# Editing a helical minibinder against a Burkholderiales 2Fe-2S ferredoxin-type protein

The starting design was a 71-residue minibinder of four helices, rich in arginine and lysine, and it had no reliably predicted position on its target, a 2Fe-2S ferredoxin-type domain-containing protein from Burkholderiales. All the structures and binding outcomes described here came from computation, and none was measured.

Target sequence: MAAPAARLPAPTPHRLTVLPGGWNLPAAHNQTLLQAARAAGIRLPSSCRNGTCRTCLARLLSGQVAYTIDWPGLLAEEKAEGWILPCVACARSDVVIDAPAASPLLGGC

Starting binder: LRRYLRAFRLLMFREYRKQGLSDKRIERLAKMHIKRVERSPDKVAMALMMMSSFFGGDEEAFEAWLRRALQ

Modelled complex:
Amino acid sequence: MAAPAARLPAPTPHRLTVLPGGWNLPAAHNQTLLQAARAAGIRLPSSCRNGTCRTCLARLLSGQVAYTIDWPGLLAEEKAEGWILPCVACARSDVVIDAPAASPLLGGC
Amino acid sequence: LRRYLRAFRLLMFREYRKQGLSDKRIERLAKMHIKRVERSPDKVAMALMMMSSFFGGDEEAFEAWLRRALQ
């Protein structure tokens, strides 16, 4: 049968741990943390999903993220203190976030 | 555009104050977001999208608020 395409294999998804709830979820490098959580049945706070309203604000306890937009709604000192916007942040390593308002999606029973 | 940016600035102060940010920090965030609008190819559309973000998908509430803000 035909050989696979010449593209390199996709990277293994990172792990997203959401505390204090204790969920451990896959997070692909091209998913926002909000998208990864939703795909695994976990609701993170959100409203705008474009980095403006700051409803999704969470604390990055470990790991690294990159943003899908040039100007997320965070000040430089907030980024330095570990604040992130999961609605526009993607994992660049395994990450642990503090998101106490996270909850299971009700329709996920 | 000027009236849309004034409305956006008012909305940012109102909403970010609810989140507990100081007026000094709000001013810095507002400048950053307005710069994003000003660099956009469709400045009015960008401003409208960003303002609507505070209304959680409630387009009727956003449109009602916007009509008053633009007066």

Each variant was built on the best design so far, called the parent, and compared with it. Edited residues always belong to the binder.

## The binder's helices and first loop

For Arg39→Gln, in helix 2, predicted binding was steady. Arg39 had no dependable contacts in the unplaced parent, whereas Gln39 hydrogen-bonded to the target's Trp71 and packed against it. A neutral amide can do both beside an indole ring, but this brought no overall gain, and the edit was not kept.

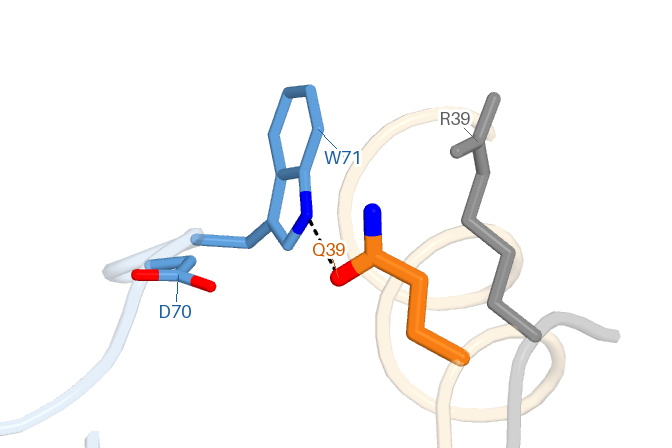
Arg39→Gln beside the target's Asp70 and Trp71, with the old side chain in gray, the new one in orange and target residues in blue. These views use one predicted model apiece and draw its polar contacts as dashes; only those that persist from model to model count as bonds in the text.

When Phe54→Tyr was introduced in helix 3, the modelled binding stayed about the same. The edit kept the aromatic ring and added a hydroxyl. With either residue the binder's placement was uncertain, so the hydroxyl had no identifiable partner.

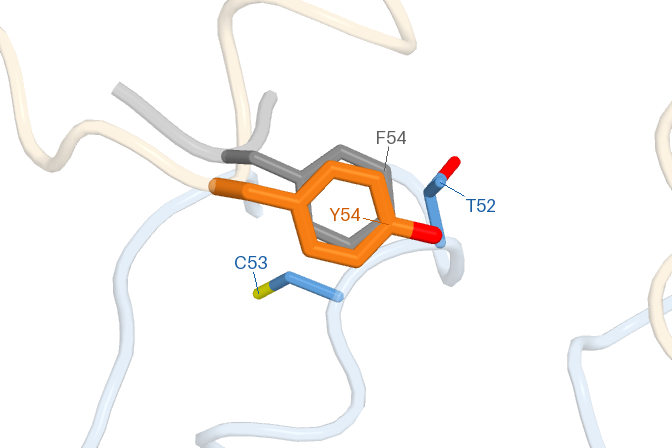
Phe54→Tyr, shown with the target's Thr52 and Cys53.

For predicted binding, the pairing of Leu11→Val in helix 1 with His33→Tyr in helix 2 was neutral. One edit shortened a hydrophobic side chain and the other supplied a larger aromatic ring. No trustworthy pose emerged, and their separate effects could not be read. Neither was retained.

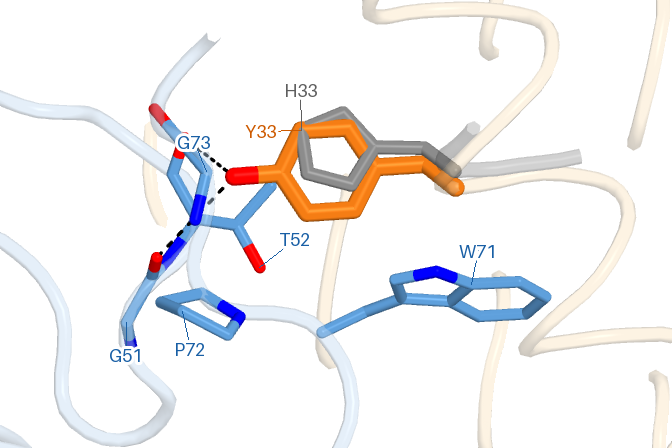
His33→Tyr near the target's Gly51, Thr52, Trp71, Pro72 and Gly73.

Leu21→Phe, in the loop after helix 1, together with Arg28→Tyr in helix 2, was expected to weaken the complex. Both added aromatic rings, and the second removed a positive charge. With neither parent nor variant securely docked, no contact explained the loss.

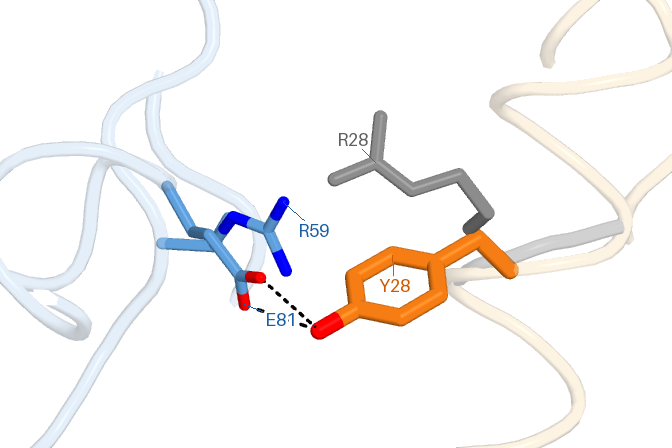
Arg28→Tyr with the target's Arg59 and Glu81, the old binder laid onto the new pose.

With Arg28→Tyr and Phe54→Asn introduced, the computed affinity fell. The pose was again unresolved. That both variants carrying Tyr28 lost ground hinted at a value for the arginine, but trading a hydrophobic ring for a small amide at position 54 could also have been costly.

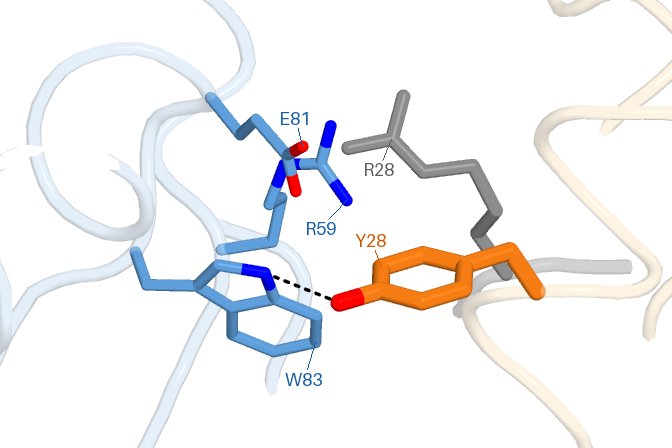
Arg28→Tyr with the target's Arg59, Glu81 and Trp83, the old binder superposed on the new pose.

For Gln19→Tyr in helix 1 combined with His33→Gln, predicted binding was lower. Position 19 exchanged a flexible amide for a bulky ring, while position 33 lost its ring. There was no reliable interface from which to apportion the drop.

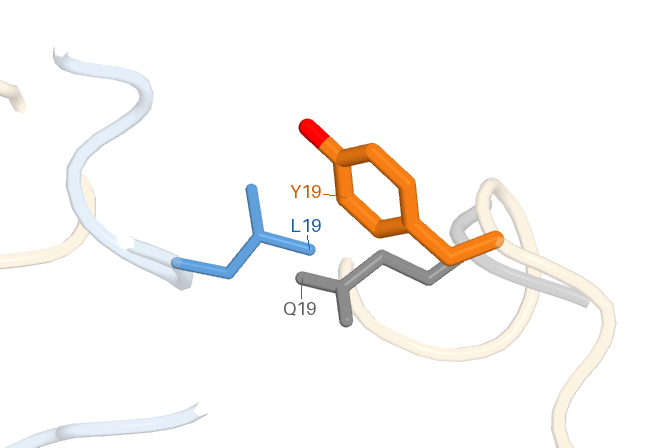
Gln19→Tyr near the target's Leu19, with the old binder laid onto the new pose.

Introducing Met32→Asp and Lys35→Ser, both in helix 2, gave essentially unchanged binding in the model. These edits removed a hydrophobic side chain and made the helix less positive. Because the binder remained unplaced, the tolerance said little about what a formed interface would need, and the parent stayed.

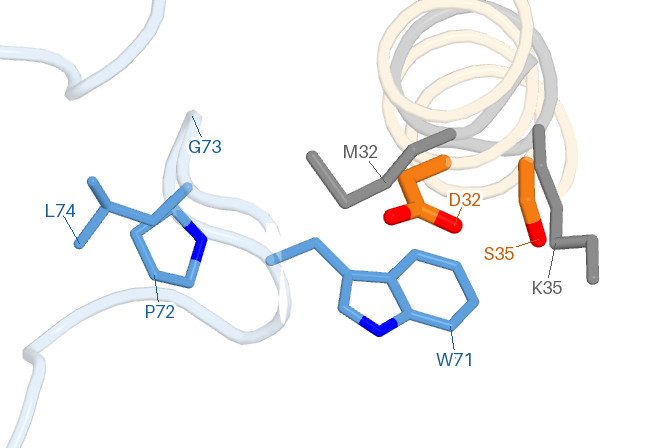
Met32→Asp and Lys35→Ser, with the target's Trp71, Pro72, Gly73 and Leu74.

Tyr16→Leu, in helix 1, was predicted to be detrimental. Leucine preserved hydrophobic character while giving up the ring and hydroxyl. Neither residue had contacts firm enough to explain the result.

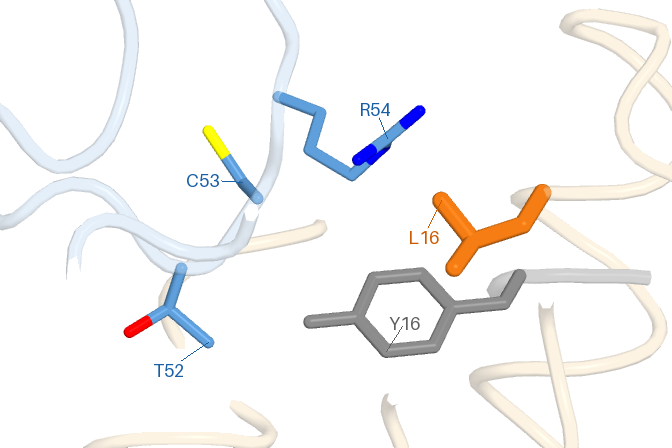
Tyr16→Leu alongside the target's Thr52, Cys53 and Arg54.

Tyr16→Ser, His33→Tyr and Lys35→Glu together were expected to strengthen the complex. The binder now took up a defined pose, in which Tyr33 hydrogen-bonded to the backbone of the target's Thr52 and packed against Thr52, Trp71 and Gly73. Tyrosine plausibly suited this site because its ring could lie against the target's loops while its hydroxyl reached exposed backbone. Ser16 and Glu35 made no persistent target contact.

Still, Tyr33 could not simply take the credit, since it had brought no gain alongside Val11. The accompanying edits may have mattered indirectly. All three were carried forward in the new parent.

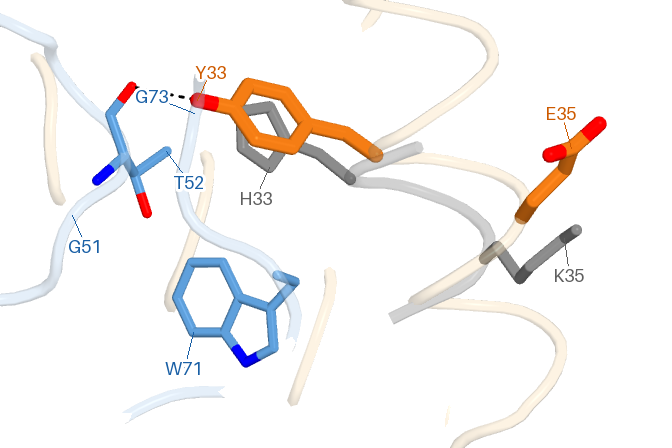
His33→Tyr and Lys35→Glu, with the target's Gly51, Thr52, Trp71 and Gly73.

## The face toward the target's Thr52, Arg54 and Gly73

With Gln19→His, Leu21→Tyr and Gly56→Gln introduced, the predicted affinity fell. In the parent, Gln19 hydrogen-bonded to the target's Arg54 and the backbone of Cys53, and Leu21 packed against Arg54. Gly56, in the loop after helix 3, only grazed the target's Ser47. The variant lost its defined pose. Histidine may have missed the amide's hydrogen-bond geometry, or the larger residues at 21 and 56 may have fitted poorly, but the causes could not be separated.

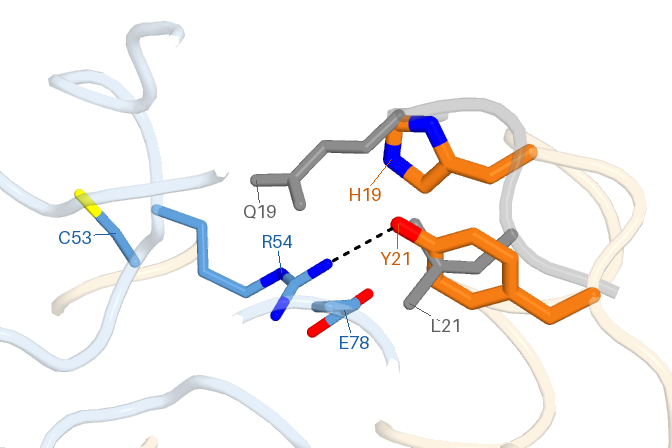
Leu21→Tyr and Gln19→His near the target's Cys53, Arg54 and Glu78.

For Leu29→Gln, in helix 2, modelled binding was far lower. Leu29 had nestled among the target's Arg54, Gly73 and Leu75, bridging two loops, and with glutamine the binder could no longer be placed with confidence. The likely reason was that a polar amide made a poor substitute in a spot suited to hydrocarbon packing.

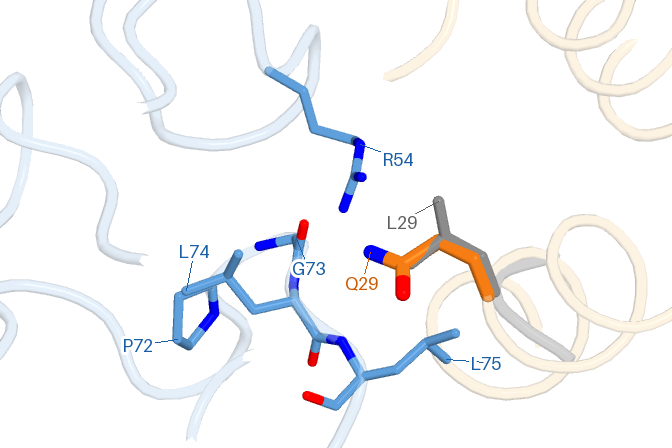
Leu29→Gln with the target's Arg54, Pro72, Gly73, Leu74 and Leu75, the variant laid onto the earlier design's pose.

When the reversion Tyr33→His was introduced, the prediction was looser binding. Tyrosine's hydrogen bond to the target's Thr52 backbone and its packing on Thr52, Trp71 and Gly73 gave way to an uncertain pose. Histidine is shorter and probably could not span the same site. This single edit isolated the tyrosine and showed that it contributed in this parent, although not that it was sufficient alone.

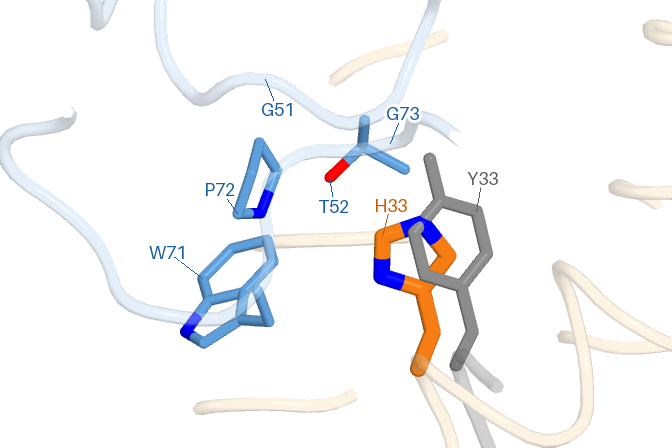
Tyr33→His among the target's Gly51, Thr52, Trp71, Pro72 and Gly73.

For predicted binding, Leu29→Arg was strongly detrimental. Leucine's packing against the target's Arg54, Gly73 and Leu75 was again replaced by an unresolved pose. A positive charge near Arg54 may have added repulsion, but neutral glutamine had also cost a great deal, so the simpler inference was that the position needed a compact nonpolar side chain. The parent kept Leu29.

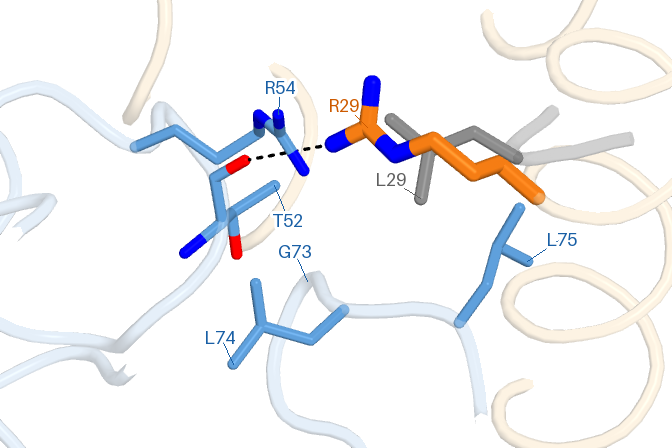
Leu29→Arg with the target's Thr52, Arg54, Gly73, Leu74 and Leu75.

## The binder's N-terminus

Leu1→Ser was expected to strengthen the complex greatly. Neither residue made a lasting contact with the target, so the interface did not explain the gain. Serine can cap the start of a helix and exposes less hydrophobic surface than leucine, which might have favored the binder's fold, but that was conjecture. This variant became the parent.

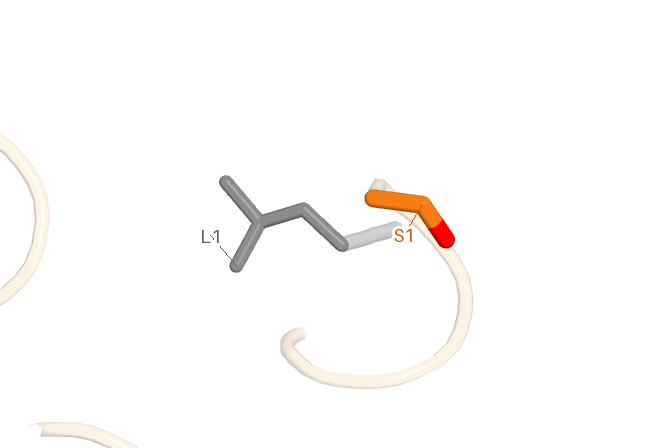
Leu1→Ser, with no target residue close enough to be drawn.

## The target's acidic helix and the binder's periphery

With Leu21→Gln and Arg28→Gly introduced, the computed affinity fell sharply. Leu21 had packed on the target's Arg54, while Arg28 had lain against Leu75 and formed a salt bridge with Glu77. No reliable pose survived. Glycine removed both the charge and the aliphatic stem and may have loosened helix 2, while glutamine made position 21 polar. Either edit could have driven the loss.

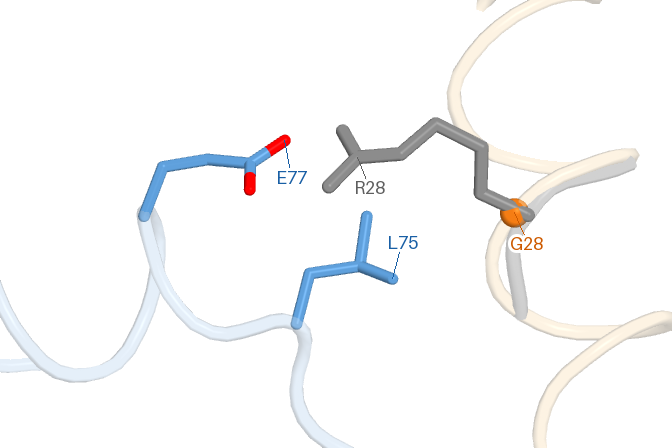
Arg28→Gly with the target's Leu75 and Glu77, the variant superposed on the earlier design's pose.

For Arg25→His, Met32→Pro and Met50→Asn together, predicted binding was far lower. In helix 2, Arg25 had packed on the target's Leu75 and formed salt bridges with Glu77, Glu78 and Glu81, and Met32 had rested on Gly73 and Leu74. In helix 3, Met50 had packed against Thr52 and Trp71.

The variant had no settled pose, and each edit offered a plausible cause. Histidine lacks arginine's reach and dependable charge, proline disrupts a helix, and asparagine is a short, polar replacement for methionine. Their individual shares remained unknown.

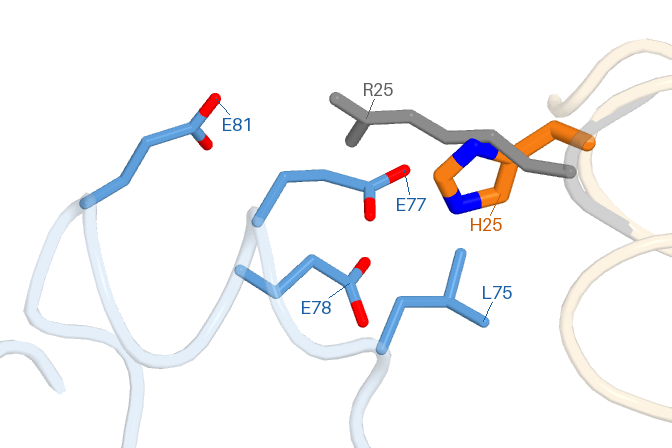
Arg25→His facing the target's Leu75, Glu77, Glu78 and Glu81, with the variant laid onto the earlier design's pose.

Introducing Pro41→Glu, in the loop after helix 2, along with Glu59→Arg in helix 4, gave tighter binding in the model. Neither position touched the target consistently before or after, so the contacts offered no explanation. An effect on the binder's own conformation or charge distribution was possible. Both edits were carried forward as the new parent.

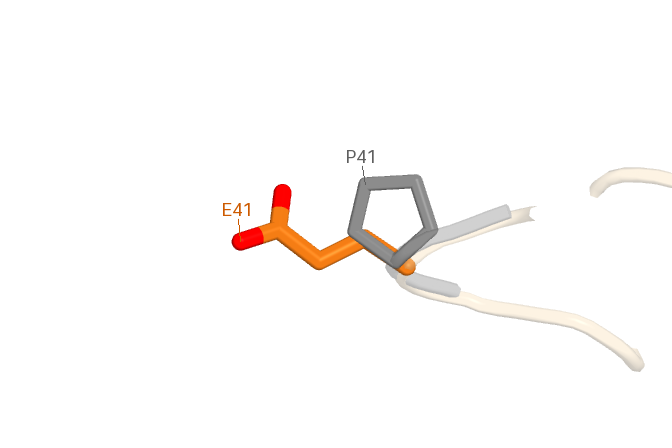
Pro41→Glu, with no target residue near enough to appear.

Arg28→Val was predicted to be detrimental. Valine still packed on the target's Leu75 but could not replace the salt bridge with Glu77. Neighboring contacts shifted too: the binder's Arg25 gained packing on Glu77 but lost its salt bridge with Glu78, Leu29 lost contact with Leu75, and Met32 with Leu74. Arg28 therefore seemed to help seat this stretch of helix 2, a reading consistent with the losses in variants carrying tyrosine or glycine there. The parent was retained.

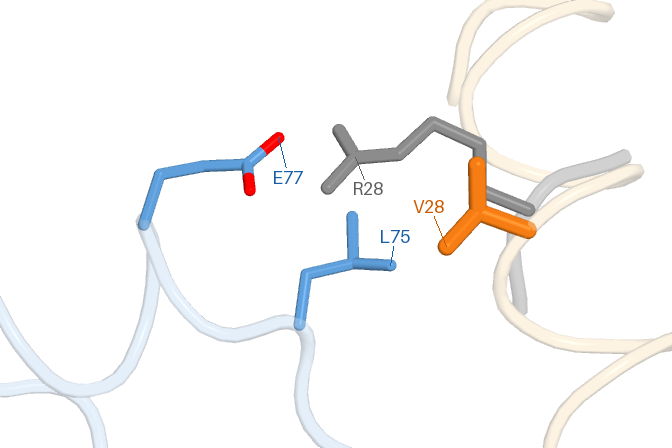
Arg28→Val beside the target's Leu75 and Glu77.

## The complex as a whole

The best design overall carried Leu1→Ser, Tyr16→Ser, His33→Tyr, Lys35→Glu, Pro41→Glu and Glu59→Arg. It was predicted to bind far better than the starting design, through a confidently modelled interface. Of the edited residues, only Tyr33 made steady contact with the target, and the rest of the binding surface had been present from the start.

Final binder: SRRYLRAFRLLMFRESRKQGLSDKRIERLAKMYIERVERSEDKVAMALMMMSSFFGGDREAFEAWLRRALQ

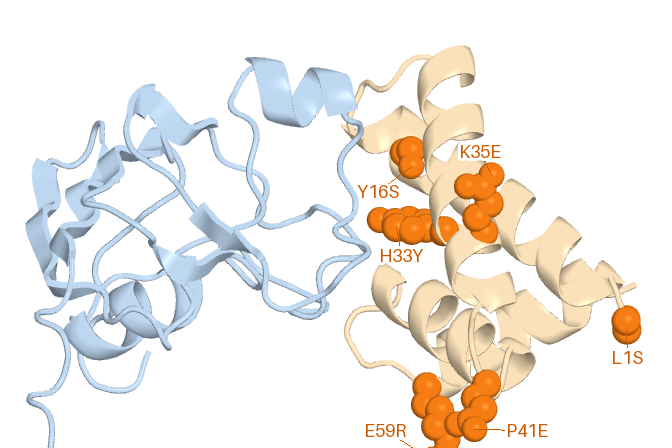
The final complex, with the target in pale blue, the binder in pale orange and side chains that differ from the start as orange spheres.

## What this target wants from a binder

The predictions favored a binder that laid helix 2 across the target's loops at Ser47–Thr55 and Asp70–Leu75. At the center they favored leucine at binder position 29, between the target's Arg54, Gly73 and Leu75, and tyrosine at 33, packing by Trp71 and hydrogen-bonding to the Thr52 backbone. Long, positive side chains suited the acidic edges, with the binder's Arg25 and Arg28 facing the helix that bears Glu77, Glu78 and Glu81, and Arg36 pairing with Asp70. Single edits supported the choices at 28, 29 and 33, while the others rested on contacts or combined edits.

Around that center, the model placed flexible hydrophobic side chains on exposed nonpolar surface: the binder's Met32 on Leu74 and Leu75, and Met46, Met49 and Met50 on Trp71. The target's cysteine-bearing loop took a mixture of packing and neutral hydrogen bonds. The binder's Gln19 bonded to Arg54 and the Cys53 backbone, Leu21 packed on Arg54, Ser53 bonded to Asn50, and Phe54 lay against Thr52 and Cys53.

The predictions disfavored polar or charged residues at binder position 29, histidine in place of Tyr33, and loss of the arginine at 28. Less directly, they argued against replacing Gln19 or Leu21, shortening Arg25, putting proline in helix 2 or making position 50 polar. They also favored serine at position 1 and the Glu41 and Arg59 pair, all away from the interface, for reasons the contacts did not reveal.